Student: The binder covers a strand, nearby helices and arginine-bearing loops on an aldo/keto reductase from Pseudomonadota.

The target is: SNHTPSQLAMLHRRLPLVTNQIELSPLQMGALGDGTLDQCTDLGLRPMIWSPLGGGRLFTSDDEQARRVREVLQALATQHGVSVATVAYAWILRHPSRPLPIAGSSRVEAMREAVAALDLRLAAEDWYRVWQASMGHEVA

The starting minibinder is: RGIKIEFKRGDYKVTIIIDKDENISLLIVEKDGKVKIFDLDELLETSKNAEEAFDKAPERYEKIVS

How do they meet?

Tutor: All structures and binding outcomes here come from computation, not measurement. The binder's first strand pairs with the backbone of target P101 and A103, while its side chains reach hydrophobic target residues such as M111 and L118. Mutated residues are always the binder's, and the partners they touch are the target's.

Student: Take N23→G, I24→L and I64→L. In the third strand, N23 makes a backbone hydrogen bond to R14, and I24 rests on L11, R14 and L15. I64 has no lasting contact. Is this variant a stronger or weaker candidate?

Tutor: Stronger, the predictions suggest, so it becomes the parent for further mutations. L24 keeps the same partners, G23 grazes R14, and L64 grazes S1. Leucine may fit that helical surface better, but no mutation can be credited individually.

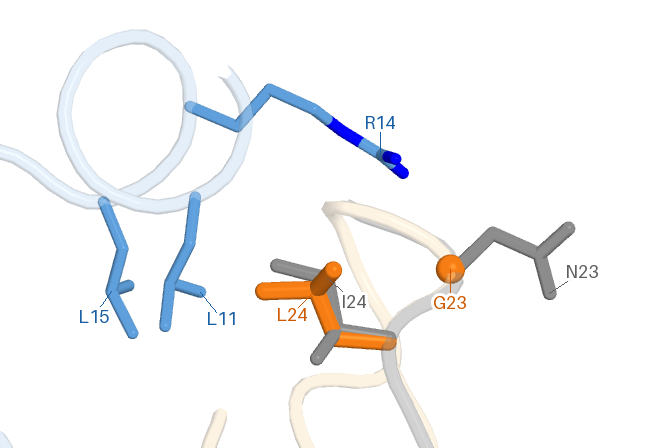
I24→L and N23→G beside target L11, R14 and L15, with old side chains gray, new ones orange and target residues blue. Dashes in these pictures mark polar contacts in a single prediction; the text goes by what most predictions agree on, which may be fewer bonds.

Student: In the first strand, G2 skims several residues including L100, I5 contacts A103 and M111, and R9 brushes S106. Do G2→E, I5→M and R9→A weaken binding?

Tutor: Yes, predicted binding is far weaker. The binder cannot be placed reliably, so there are no contacts to interpret. Glutamate might crowd the space where glycine sits.

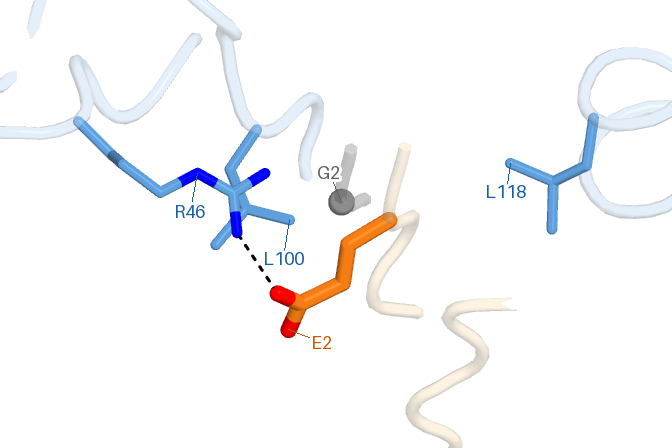
G2→E with target R46, L100 and L118.

Student: K4 lies against L100 and I102, L24 against L11, R14 and L15, and I28 just reaches L11. Would a variant with K4→W, L24→N and I28→W be preferred?

Tutor: No, the parent is expected to bind better. W4 adds H3, L17 and M48, and W28 covers H3, Q7, M10 and L11. N24 hydrogen-bonds to R14's backbone but leaves L11. Bulky rings or a polar group on a greasy patch may outweigh the added contact.

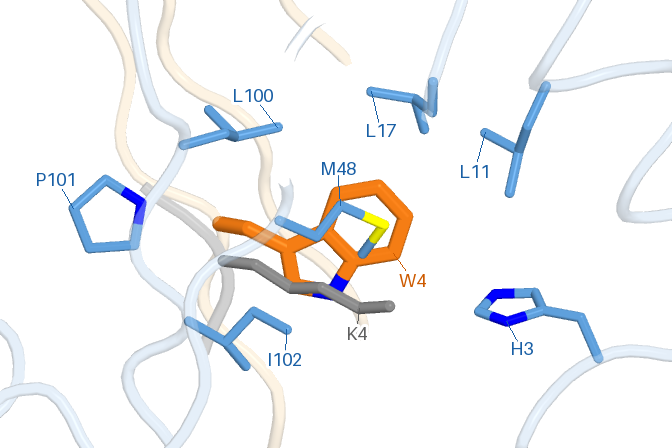
K4→W with target M48, L100 and I102 among its surroundings.

Student: R1 touches L93 and R121 and hydrogen-bonds to the backbone of A117, L118 and L120. F7 meets S106 and M111. What is the net effect of R1→F and F7→P, with L24→M on the L11 helix?

Tutor: A predicted loss, with a different pose. F1 and P7 make no stable contact, and M24 meets M10 and R14. Phenylalanine cannot replace arginine's side-chain hydrogen bonds, and proline may disrupt the strand.

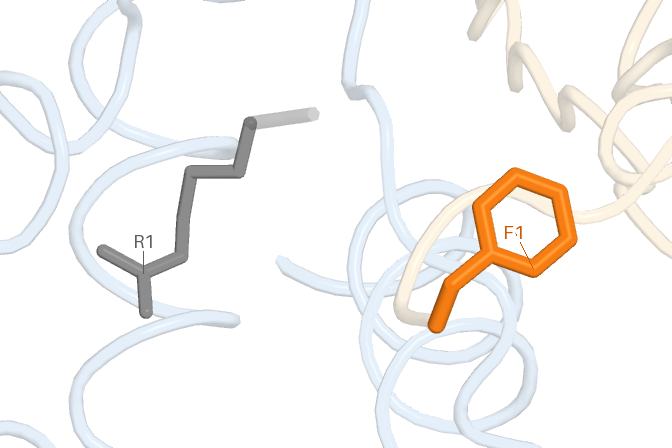
R1→F, with the old binder laid onto the new pose.

Student: Loop residue E22 forms a salt bridge with R98 and a backbone hydrogen bond to R14. Is E22→L stronger or weaker?

Tutor: Neither; it is modelled as about equivalent, and the parent stays. L22 keeps the backbone bond and leans on L15, perhaps offsetting the lost salt bridge.

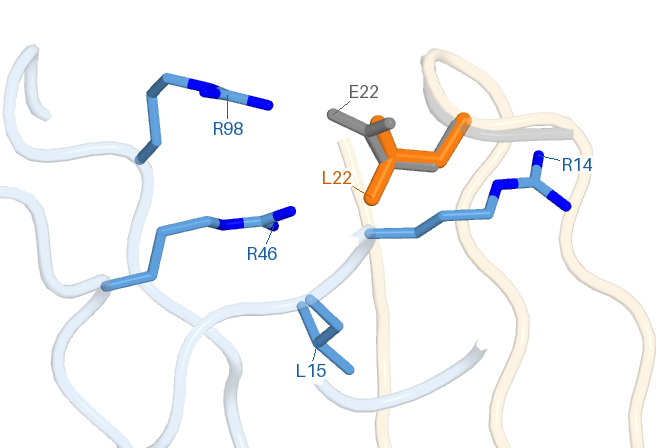
E22→L with target R14, L15, R46 and R98.

Student: Does K4→Y alone, over L100 and I102, make a weaker binder?

Tutor: Yes, weaker by prediction. Y4 retains the strand pairing and reaches M48, but binder E6 loses target I102. A rigid ring may fit this spot poorly.

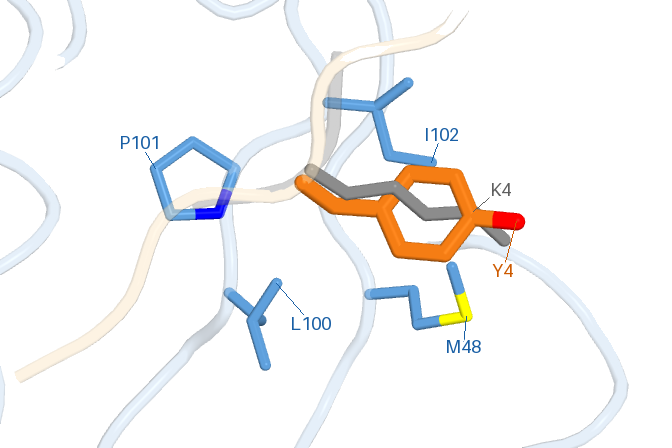
K4→Y with target M48, L100, P101 and I102.

Student: E51, in the second helix, sits against V108. Would E51→R be preferred over the parent?

Tutor: No, the parent is predicted to bind better. R51 still touches V108, so the charge reversal is a plausible cause, perhaps through repulsion from target R112.

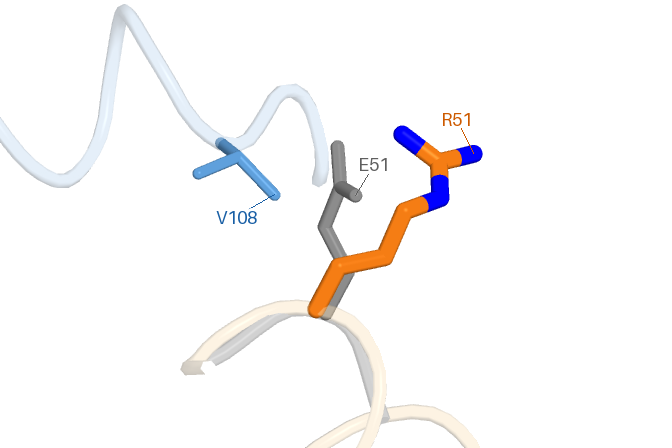
E51→R with target V108.

Student: I5 touches A103 and M111, L26 touches L11, and fourth-strand V35 rests on T4 with a backbone hydrogen bond. What is the net effect of I5→L, L26→K and V35→S?

Tutor: A computed loss. L5 meets M111 and A114, K26 stays on L11, and S35 lets go of T4. Losing that hold, or putting a charge against leucine, could be responsible.

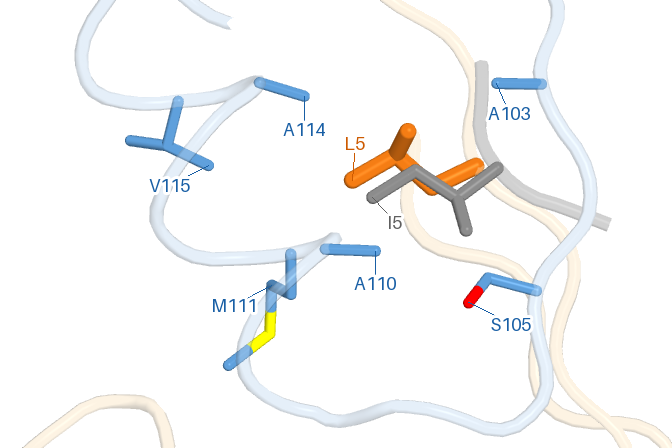
I5→L with target A103, M111, A114 and V115.

Student: Next door, K36 hydrogen-bonds to the backbone of S1. Is K36→I a stronger or weaker candidate?

Tutor: Neither, in the predictions, so it is not kept. I36 only brushes T4. A bond to the target's presumably mobile terminus may be worth little.

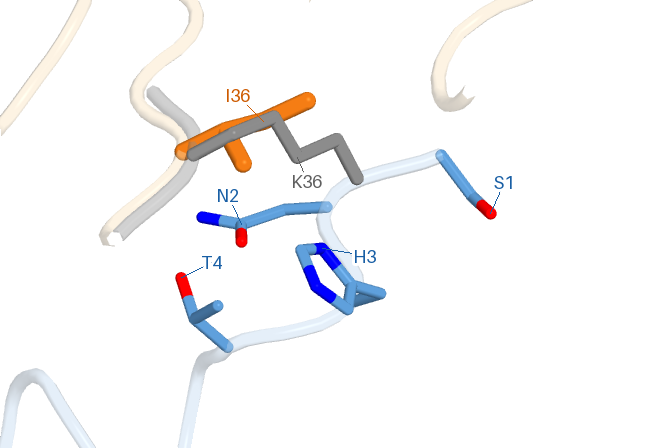
K36→I with target S1, N2, H3 and T4.

Student: R1 grips the backbone around L118, D19 pairs with R46, and L24 lies on the L11 helix. Do R1→L, D19→N and L24→F weaken binding?

Tutor: Yes, the predicted drop is large. L1 keeps only L93, N19 trades the salt bridge for a hydrogen bond, and F24 touches R14 and L15 but not L11. The lost polar anchors probably matter, though their effects cannot be separated.

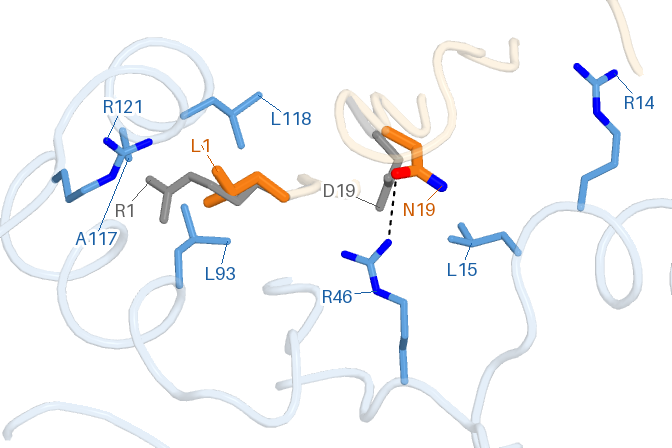
R1→L and D19→N with target R46, L93, A117, L118 and R121.

Student: E22 pairs with R98, while A50 grazes V108 and E51 rests on it. Would E22→K, A50→K and E51→R be preferred?

Tutor: No, the parent is expected to bind far better. K22 brings positive charge near R98, K50 finds no regular partner, and R51 stays on V108. Repulsion from this arginine-rich surface is a likely explanation.

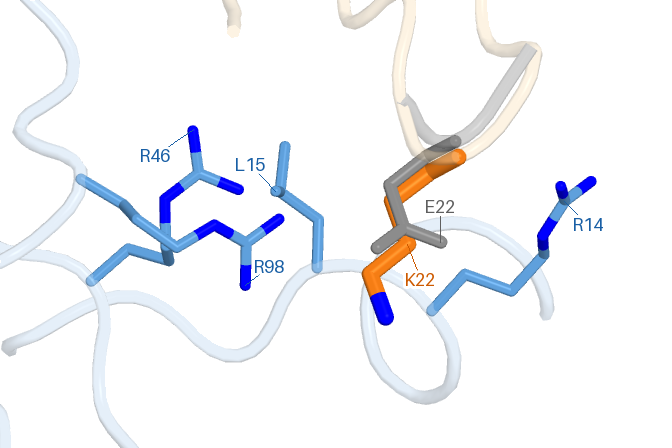
E22→K with target R14, L15, R46 and R98.

Student: Second-strand I18 nestles against V115 and L118. What is the net effect of I18→A?

Tutor: A loss in modelled binding. A18 scarcely reaches L118, probably leaving this hydrophobic patch underfilled.

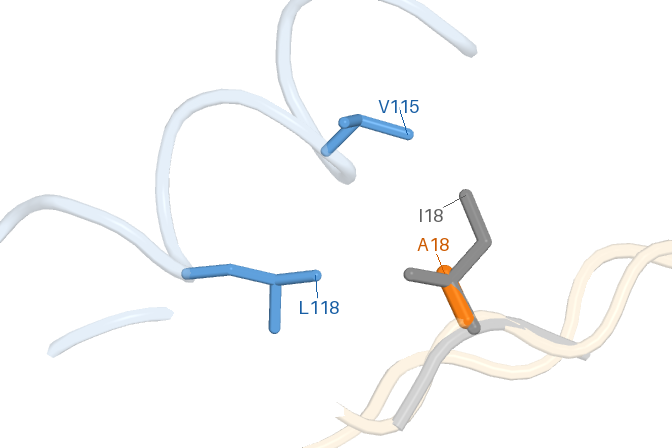
I18→A with target V115 and L118.

Student: Consider K4→I, K34→E and Y61→F. K4 covers L100 and I102, while K34 and Y61 have no persistent partners. Stronger or weaker?

Tutor: Stronger, by prediction, and this becomes the parent. I4 keeps the strand pairing and adds M48, while E34 and F61 stay off the interface. Tyrosine and tryptophan also reach M48, so any benefit may lie in isoleucine's compact, strand-favoring shape. The other two mutations could contribute too.

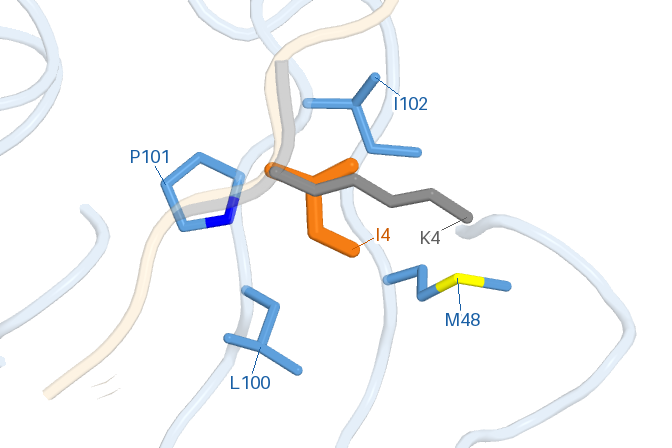
K4→I with target M48, L100, P101 and I102.

Student: I3 sits among Y89, P101, A114 and L118, I18 touches V115 and L118, and D21 pairs with R98. Do I3→Y, I18→Y and D21→W weaken binding?

Tutor: Yes, computed binding is much weaker. Both tyrosines retain only L118, and W21 lies against R98 without a salt bridge. The rings may be too large for the spaces isoleucine fills.

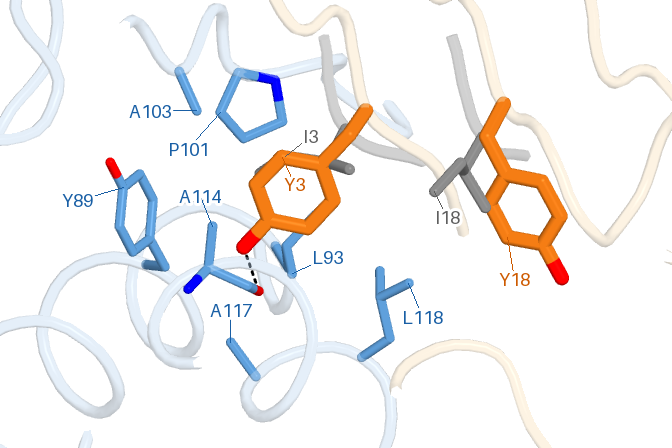
I3→Y and I18→Y with target Y89, P101, A114 and L118.

Student: P58, in the second helix, has no consistent contact. Would P58→L be preferred over the parent?

Tutor: Yes, it is predicted to bind better and is carried forward. L58 reaches V108, and replacing proline may also steady the helix. Other contacts shift: target V115 passes from binder I18 to binder I5, and binder D41 gains a salt bridge with target R14.

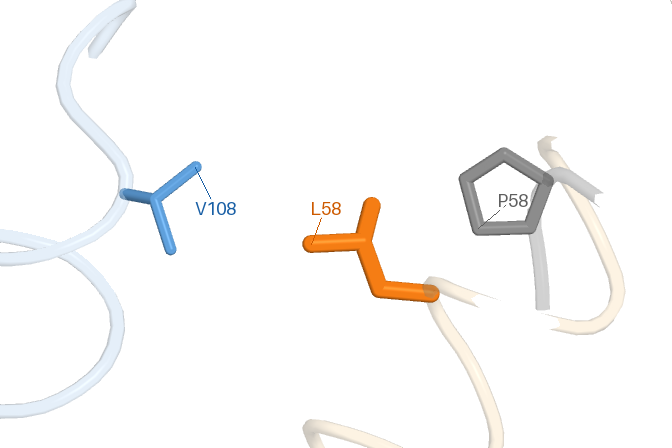
P58→L with target V108, the old binder laid onto the new pose.

Student: F7 now rests on M111. What is the net effect of F7→H?

Tutor: Essentially none is predicted, so the parent stays. H7 keeps M111, touches S106 and hydrogen-bonds to the backbone of S105. The new bond may just repay the cost of taking histidine out of water.

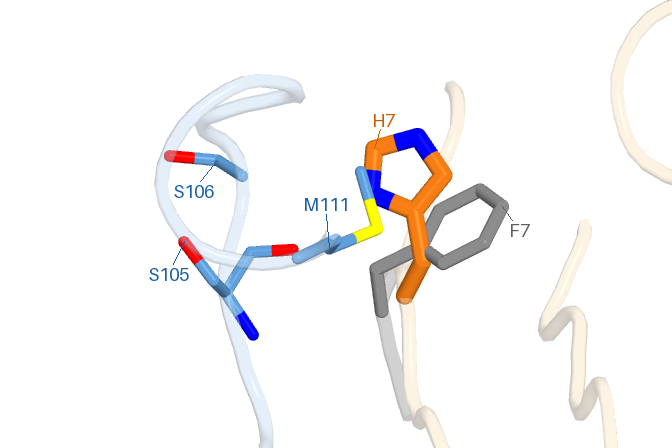
F7→H with target S105, S106 and M111.

Student: Loop residue D21 now only skims R98. Is D21→A stronger or weaker?

Tutor: Neither; predicted binding is about equal, and the parent stands. A21 also skims R98, suggesting that this acid contributes little in the current pose.

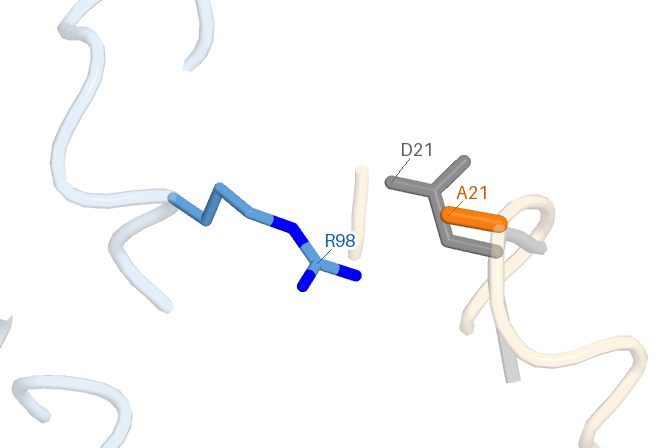
D21→A with target R98.

Student: Which design is best overall?

Tutor: The one carrying K4→I, N23→G, I24→L, K34→E, P58→L, Y61→F and I64→L. It is predicted to bind far better than the start, with a confidently modelled interface.

Its sequence is: RGIIIEFKRGDYKVTIIIDKDEGLSLLIVEKDGEVKIFDLDELLETSKNAEEAFDKALERFEKLVS

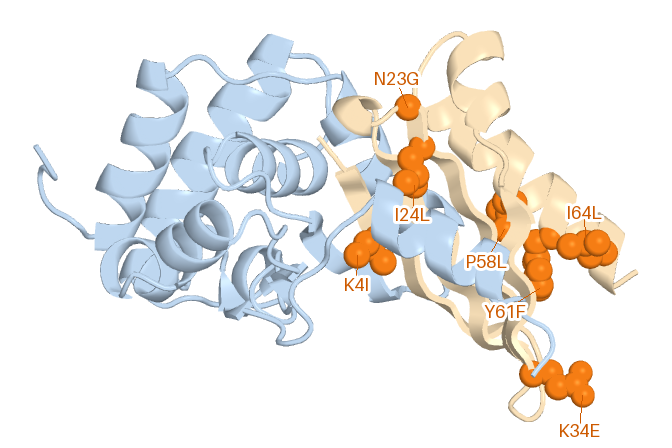
The final complex, with the target pale blue, the binder pale orange and side chains that differ from the start as orange spheres.

Student: What does this target want from a binder?

Tutor: The predictions favor a first strand paired with target P101, A103 and S105, bearing compact hydrophobic side chains such as isoleucine at binder positions 3, 4 and 5. They favor an aliphatic side chain larger than alanine at 18 against target L118, and leucine at 58 against target V108. Binder F54 covers target M111 and V115. Leucine appears suitable at 24, though that evidence comes from combined mutations.

Around this core, the favored design keeps binder R1 for hydrogen bonds to the target backbone, and sets binder D19, E22, D41 and D55 against target R46, R98, R14 and R112, respectively. Binder positions 7, 21, 22 and 36 each tolerate a substitution. The predictions argue against tyrosine at 4 and arginine at 51 and, less directly, against bulky rings at 3 and 18, proline in the pairing strand, and positive charge facing target R98.